The starting design was a nanobody modelled against a methyltransferase domain-containing protein from Bacillales, which it engaged mainly through its third binding loop, CDR3.

Target sequence: MTTTNWQRQDVTQHYLEQVRGGIPFGVEQVKMTLQLINHFTPNPKRVMDLGCGNGFLAEILLKAYPEASALLIDHSEPMIQVAREYMSDYSNRCEIIQGDFSHSILKYVEPNSIDCIVSGFAIHHLTHEKKKALYREIHDVLVDGGIFINIEHTASATPAIEKLHDELFIDHLAFHNKRDRAAVATEYYNRPDKEDNILERVDIQVNWLREIGFQHSDCYFKWMELAVFGGVK

Starting binder: ELQLVESGGGLVQAGGSLTVSCAASGDRFRLPKVGWSRQAPGKERELVAEIEPDGTLNYADTVKGRFTISRDNAKNTLYLQMNSLKPEDTAMYYCAAEQLLINIPIPHWGQGTQVTVSG

Predicted structure:
Amino acid sequence: MTTTNWQRQDVTQHYLEQVRGGIPFGVEQVKMTLQLINHFTPNPKRVMDLGCGNGFLAEILLKAYPEASALLIDHSEPMIQVAREYMSDYSNRCEIIQGDFSHSILKYVEPNSIDCIVSGFAIHHLTHEKKKALYREIHDVLVDGGIFINIEHTASATPAIEKLHDELFIDHLAFHNKRDRAAVATEYYNRPDKEDNILERVDIQVNWLREIGFQHSDCYFKWMELAVFGGVK
Amino acid sequence: ELQLVESGGGLVQAGGSLTVSCAASGDRFRLPKVGWSRQAPGKERELVAEIEPDGTLNYADTVKGRFTISRDNAKNTLYLQMNSLKPEDTAMYYCAAEQLLINIPIPHWGQGTQVTVSG
């Protein structure tokens, strides 16, 4: 019994090392996510990835939990096509839906039906009021004892700290990818999608989860503007 | 780890053609955004061509009509076909890709391949 969990962790660990080159402490953030699931909602049967992108996070969950099925939601049709290709080895275990979670997820999923809901770097595109509304619906969709975990980009307290975050992120990318720092910095600061971020401080978002009625709500990991936070229904 | 390796550069006469290619290797991936940039001596690096996640092709004005970007997802290979080459196209050509890791677009660059247009 426990041997299977260790074998799954070994396979997941090897796969996760590619995250290190792209996200400061990215391996640790994903491992924290798995540790939280294993502790509060062990052996989940249905998982959901909100803003799934190409399906990378959902694939990690399906590798870690062989009996789980996954529901993947993203509003971007091009990204859904990428996800279908990326997740092709899991087609019998995942359902990929083009859906807009900024307006309601209840048309895609029933209340009290999902054991674990994850999101990675997707919710920060919503307005603060839409973030709160989504967190309320996430609570509705989870089973009792179900868990929500958000791996996210959050706001710095001041512009000076925000600048330091950006510089450290650039340093990380340049070092781990063996790239010229000036080139990496130029691309980092010229990303067109930076203007779409609507960041909020993690402590404020954790308080929203507590007000909604999540238990054990906390910031489980933080490095500069990167955080893992969530709660249990 | 993701690695991008360019090849196909060289010396070519003005008016000629050349194809450069970029092989992506590493763990299984599907790259949503890929492209080519170039840097001429004494100049800033500039975007040459890119393929957006939806398949939209974008070209710098200086290469429109002469260069064609394409990709072969089965081989994880990106191509740049360069026609009607001019001395001004002389540059180091870099393959670029955004690898999406938990919705974070992480830029990667190859080491470059030199294209020199004489005449």

Residues are numbered sequentially along each chain, without an antibody numbering scheme. The binder's L100, L101, I102, I104 and I106 lay against a largely nonpolar surface that included target V19, G22, I23, F56, M79 and F121. In their midst, binder N103 hydrogen-bonded to the backbone of target G51, G53 and G120. From CDR1, R28 formed a salt bridge with target E59, while D54 of CDR2 rested on target P78.

Every statement about binding here comes from a computed assessment of predicted structures, with nothing measured. Each round mutated the reference, meaning the best design so far, and was judged against it.

## Round 1: positions 54 and 106

Mutating D to M at position 54 and I to Y at position 106 left predicted binding about the same. M54 kept the contact with target P78 and added Q81, while Y106 stayed on target G22, reached G21 and hydrogen-bonded to N177. These added contacts brought no net benefit, and the starting design remained the reference.

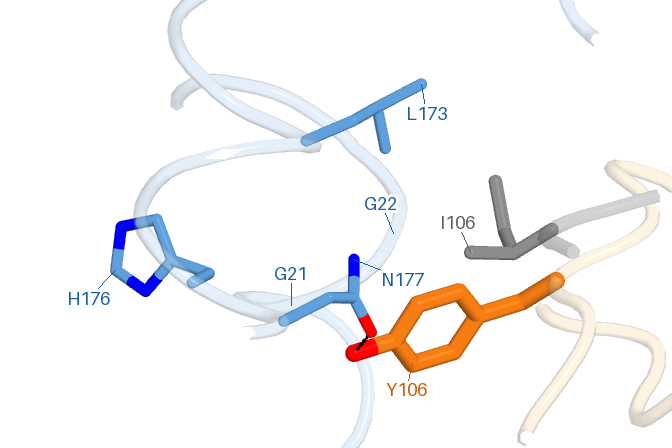
I to Y at position 106, with the old side chain gray, the new one orange, and target G21, G22, L173, H176 and N177 blue. Here and below, any dashes link polar atoms that lie close in one sampled model; the text goes by what most predictions agree on, which may be fewer bonds.

## Round 2: position 98

With E to Y at position 98, computed binding went down. This CDR3 glutamate had no consistent partner on the target, and the mutant could not be placed reliably, so the contacts did not explain the loss. E98 was retained.

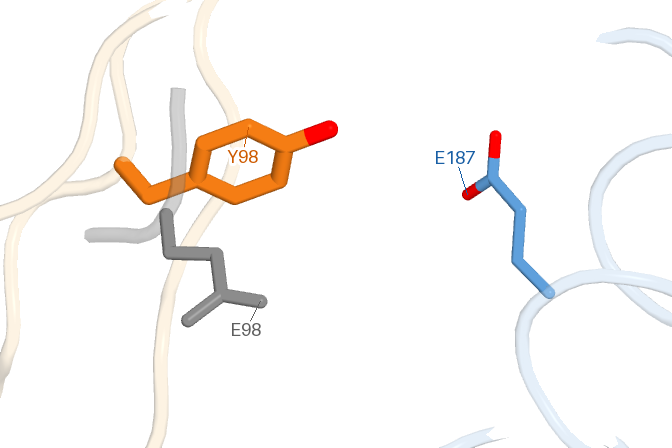
E to Y at position 98, shown with target E187.

## Round 3: position 102

The design carrying I to M at position 102 was predicted to bind more tightly. Methionine kept the isoleucine's contacts with target I23, F56 and F121, and exchanged V19 and G120 for V30, L57 and I151. Its longer, unbranched chain probably reached further into this hydrophobic pocket. The mutant became the reference.

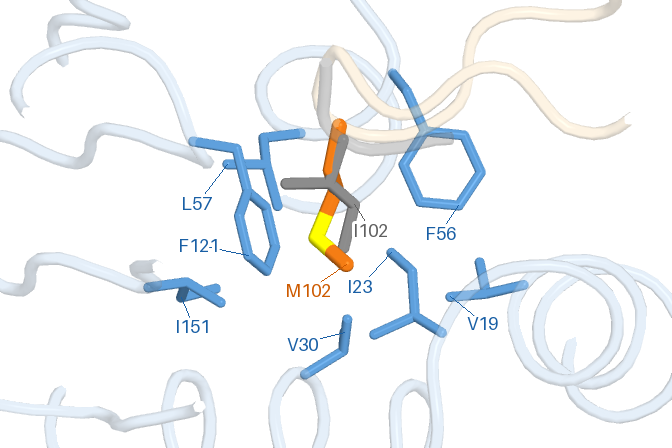
I to M at position 102, among target V19, I23, V30, F56, L57, F121 and I151.

## Round 4: position 102

Changing M to V at position 102 sent computed binding sharply down. Where methionine had reached target V30, L57 and I151, the valine mutant gave no dependable model of the complex. Valine is also nonpolar, but it was plausibly too short to fill the pocket. M102 stayed.

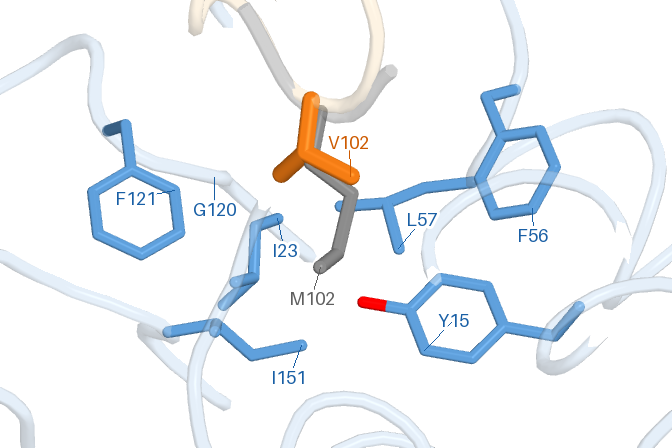
M to V at position 102, with target residues including I23, F56, L57, F121 and I151.

## Round 5: position 30

The mutation of R to S at position 30 made little difference to predicted binding. Arginine had lain against target E85 and Y86 and formed a salt bridge with E85, whereas serine only grazed N54, V82 and Y86. Binder R28 gained a salt bridge to target D89, which may have compensated. The reference was unchanged.

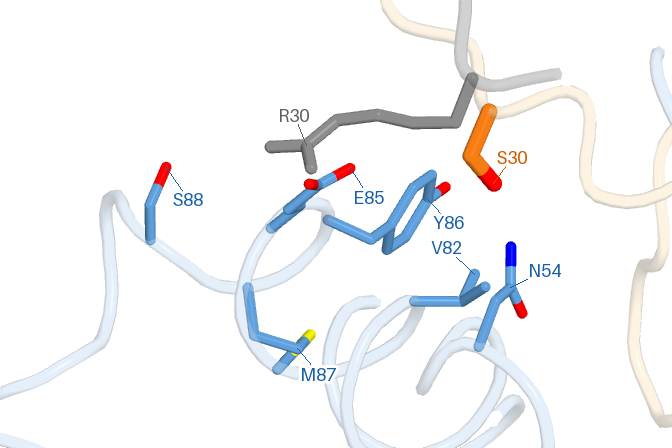
R to S at position 30, with target residues including N54, V82, E85 and Y86.

## Round 6: position 28

After R to I at position 28, the nanobody was predicted to bind more weakly. Arginine, though near the like charge of target K63, had supplied a salt bridge to E59 and a hydrogen bond to the backbone of Y86. An isoleucine side chain can form neither, and it found no lasting contact, which likely accounted for the decline. R28 was kept.

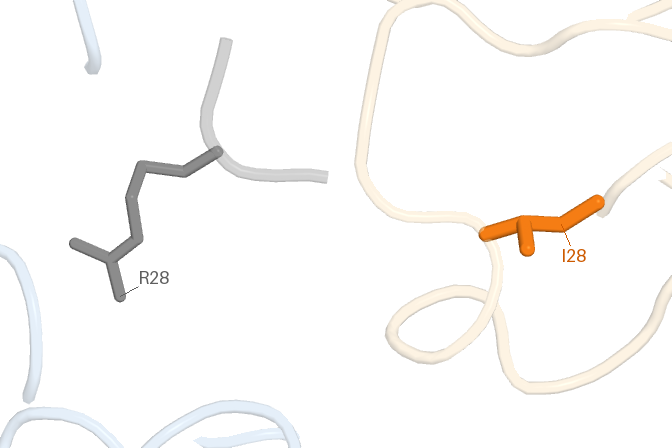
R to I at position 28, with the old binder laid onto the new pose and no target residue near enough to draw.

## Round 7: positions 101 and 103

Combining L to Y at position 101 with N to Q at position 103 lowered computed binding. In the reference, L101 met target Q18, V19 and F56, and N103 hydrogen-bonded to the backbone of target G51 and G120. Both replacements were larger and may have crowded the site, but the mutant's placement was uncertain and their effects could not be separated. Neither was adopted.

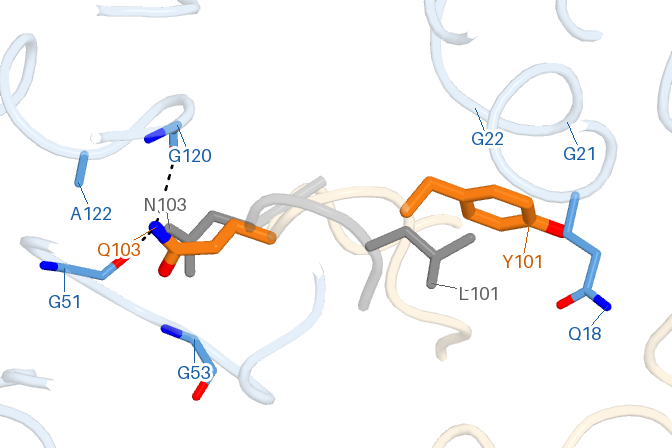
L to Y at position 101 and N to Q at position 103, with target Q18, G21, G22, G51, G53, G120 and A122.

## Round 8: position 103

Computed binding fell steeply with N to T at position 103. Asparagine had touched target F121 while bonding to the backbone at G51 and G120, and no trustworthy arrangement emerged for the mutant. Threonine is shorter and branched, so its hydroxyl probably could not reproduce the reach and geometry of the amide. The reference kept N103.

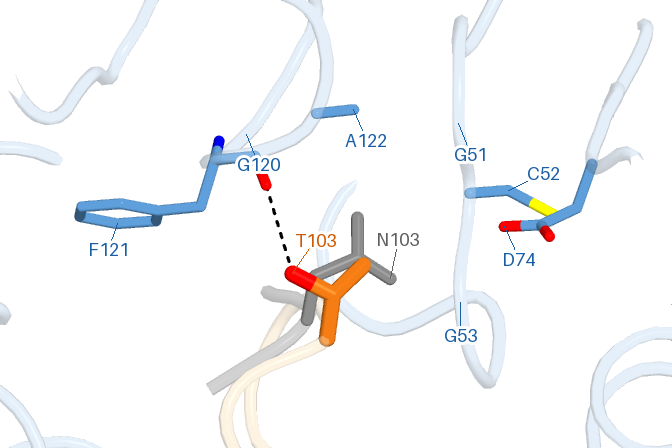
N to T at position 103, with target residues including G51, G53, G120 and F121.

## Round 9: position 100

Predicted binding held roughly level with L to T at position 100. Like leucine, threonine touched target M79 and hydrogen-bonded through its own backbone to target N54. A main-chain bond needs no particular side chain, which may explain the tolerance. The mutation was not carried forward.

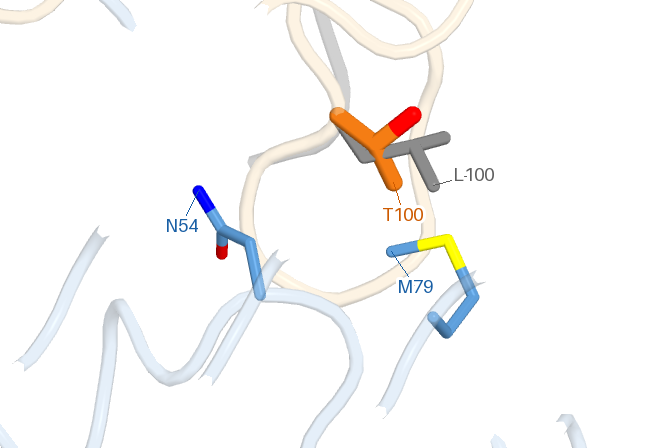
L to T at position 100, beside target N54 and M79.

## Round 10: positions 53 and 106

When P to M at position 53 was paired with I to L at position 106, computed binding went up. Proline had only brushed target P78, whereas methionine spread across P78, M79 and V82, a nonpolar patch suited to its flexible chain. At binder position 106, leucine kept target G22 and traded V19 for G21. Either mutation could have contributed, and both entered the reference.

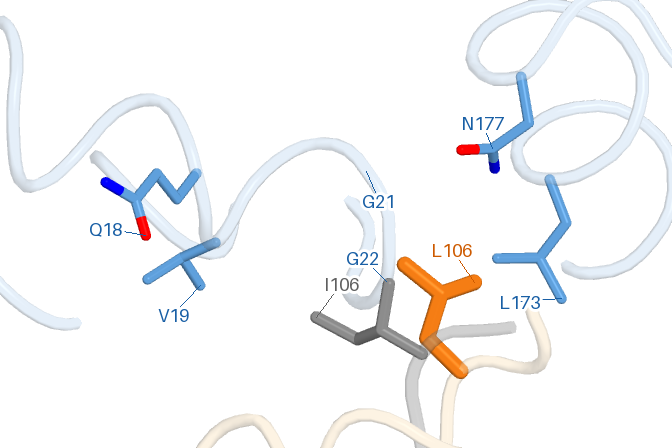
I to L at position 106, with target Q18, V19, G21, G22, L173 and N177.

## Round 11: positions 30 and 103

A variant with R to Y at position 30 and N to T at position 103 was predicted to bind far more weakly. It removed the arginine paired with target E85 and the asparagine bonded to target G51, G53 and G120, and it could not be positioned with confidence. Round 8 suggested that T103 was enough to cause such a loss, leaving the effect of Y30 unknown. Both were discarded.

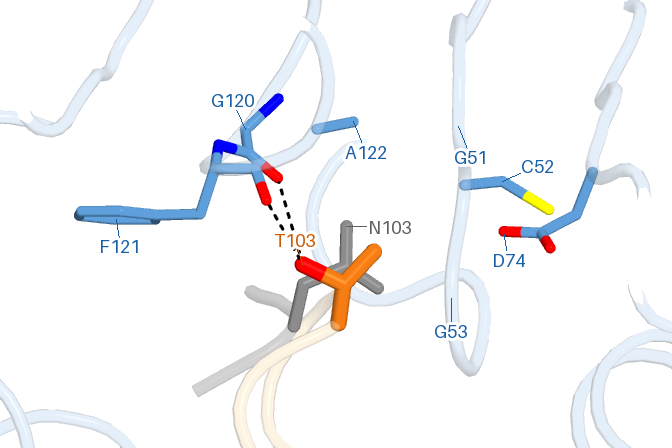
N to T at position 103, drawn with target G51, C52, G53, D74, G120, F121 and A122.

## Round 12: position 101

Mutating L to D at position 101 brought a large drop in computed binding. Leucine had rested against target V19 and F56, while aspartate instead hydrogen-bonded to the backbone of G22 and I23. The binder shifted, losing the bond from its L100 to target N54 and the contact of its N103 with target F121. A charged carboxylate probably suited leucine's nonpolar site poorly, and L101 remained.

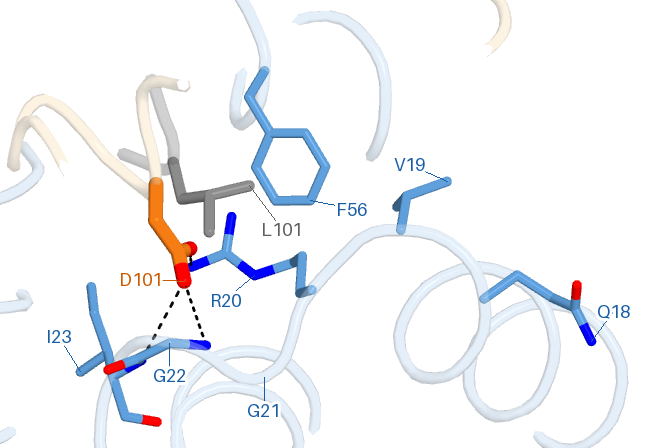
L to D at position 101, with target residues including V19, G22, I23 and F56.

## Round 13: position 107

With P to L at position 107, the design was predicted to bind far more tightly. Proline had made only glancing contact with target R179 and E187, whereas leucine settled against E187. It may have covered the nonpolar stem of that glutamate, or removing proline's ring may have freed the loop's backbone, but the contact alone hardly explained so large a gain. This design became the reference.

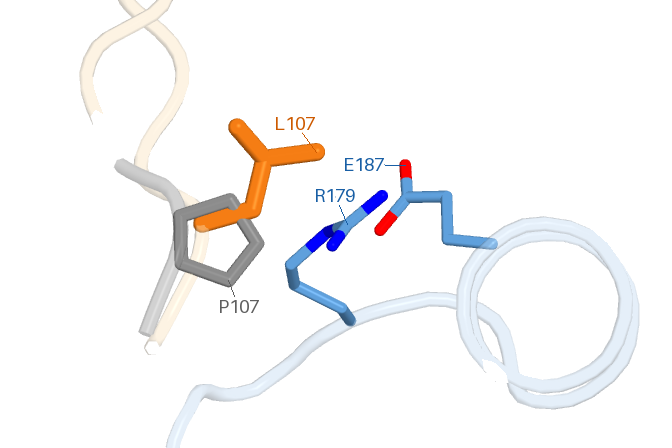
P to L at position 107, beside target R179 and E187.

## Round 14: positions 101 and 103

Together, L to I at position 101 and N to D at position 103 drove computed binding far down. The binder moved, with I101 meeting target G22 and L173 in place of Q18, V19 and F56. D103 exchanged the glycine backbone bonds for one to target H125 and sat near the like charge of D193. Aspartate lacks asparagine's side-chain hydrogen-bond donor, a plausible cause, although neither mutation was tested alone. The pair was set aside.

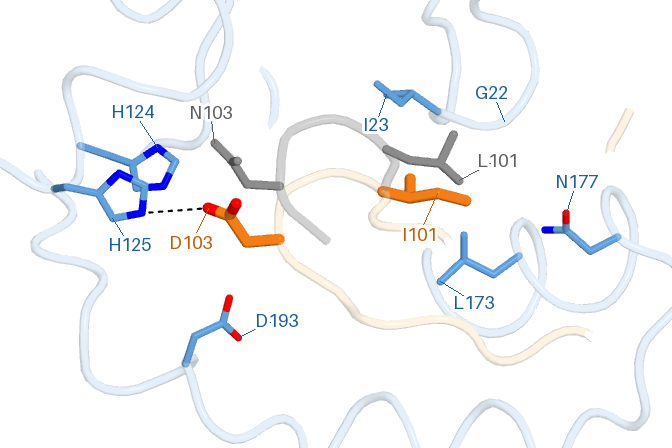
L to I at position 101 and N to D at position 103, with the old binder laid onto the new pose and target residues including G22, H125, L173 and D193.

## Round 15: position 101

The change of L to T at position 101 gave a design predicted to bind much more weakly. Threonine still touched target V19 and F56, with I23 replacing Q18, so the contacts accounted for little of the loss. A smaller, partly polar side chain presumably covered this hydrophobic surface less fully. The reference stood.

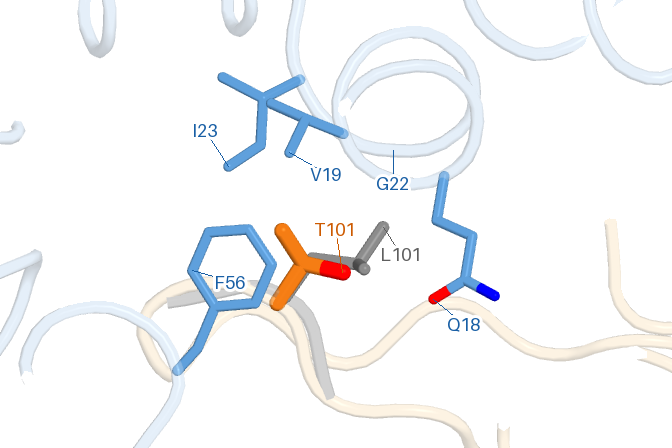
L to T at position 101, among target Q18, V19, G22, I23 and F56.

## Round 16: positions 53 and 106

Computed binding went down sharply with M to P at position 53 and L to V at position 106. The restored proline lost target V82 and only skimmed P78 and M79. Valine likewise scarcely reached target G22 and N177, where leucine had rested. Shorter side chains seemed to loosen both patches, though the share of each was unknown. M53 and L106 were retained.

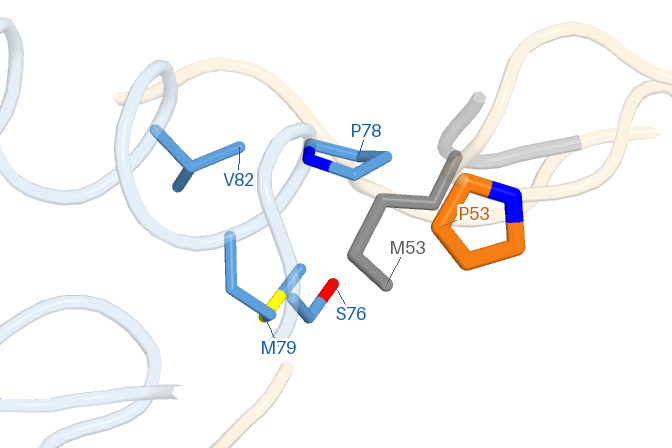
M to P at position 53, with target S76, P78, M79 and V82.

## Round 17: position 101

Made on its own, L to Y at position 101 weakened predicted binding. Tyrosine kept target Q18 and V19 and added G21, G22 and I23, but lost F56. Binder R28 and L100 also lost hydrogen bonds to target Y86 and N54, respectively, suggesting that the bulky ring disturbed how the loops sat. The mutation was not kept.

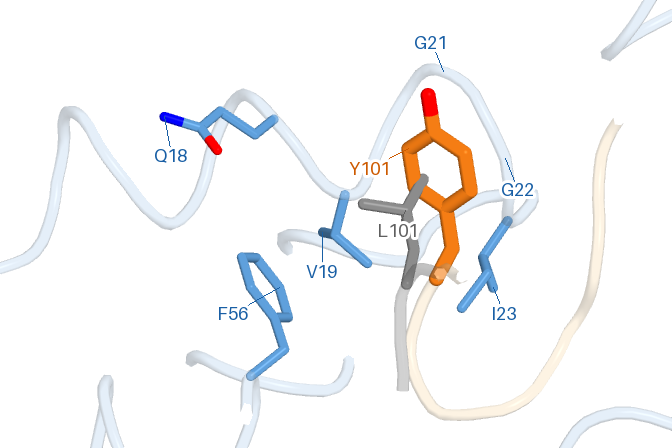
L to Y at position 101, among target Q18, V19, G21, G22, I23 and F56.

## The final design and what the target favored

The best design was the reference established in round 13. It carried P to M at position 53, I to M at position 102, I to L at position 106 and P to L at position 107. It was predicted to bind far more tightly than the starting design, with moderate confidence in the modelled interface.

Final binder: ELQLVESGGGLVQAGGSLTVSCAASGDRFRLPKVGWSRQAPGKERELVAEIEMDGTLNYADTVKGRFTISRDNAKNTLYLQMNSLKPEDTAMYYCAAEQLLMNIPLLHWGQGTQVTVSG

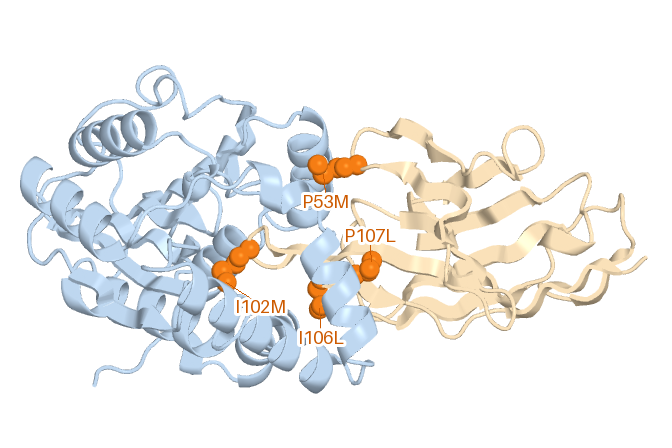
The whole final complex, with the target pale blue, the binder pale orange and the side chains that differ from the start as orange spheres.

The predictions favored an interface centered on binder positions 101 to 103. Leucine suited position 101, against target V19 and F56. Position 102 did best with the long, flexible methionine reaching toward target V30, L57 and I151, and position 103 with an asparagine amide bonded to the backbone of target G51 and G120.

Around this core, the models favored leucine at binder position 107 against target E187, and arginine at 28 facing the acidic target residues E59 and D89. Binder M53 and L106 were supported as a pair, the first covering target P78, M79 and V82, the second G22 and N177. Binder positions 30 and 100 were more forgiving, accepting serine and threonine, respectively.

The predictions argued against aspartate, threonine or tyrosine at 101, valine at 102, isoleucine at 28, tyrosine at 98, and shortening 53 and 106 together. Every design that replaced N103 also lost computed binding, although only threonine was tested alone. Overall, the modelled target preferred nonpolar side chains of matching length and shape, arranged around a well-placed hydrogen-bond donor.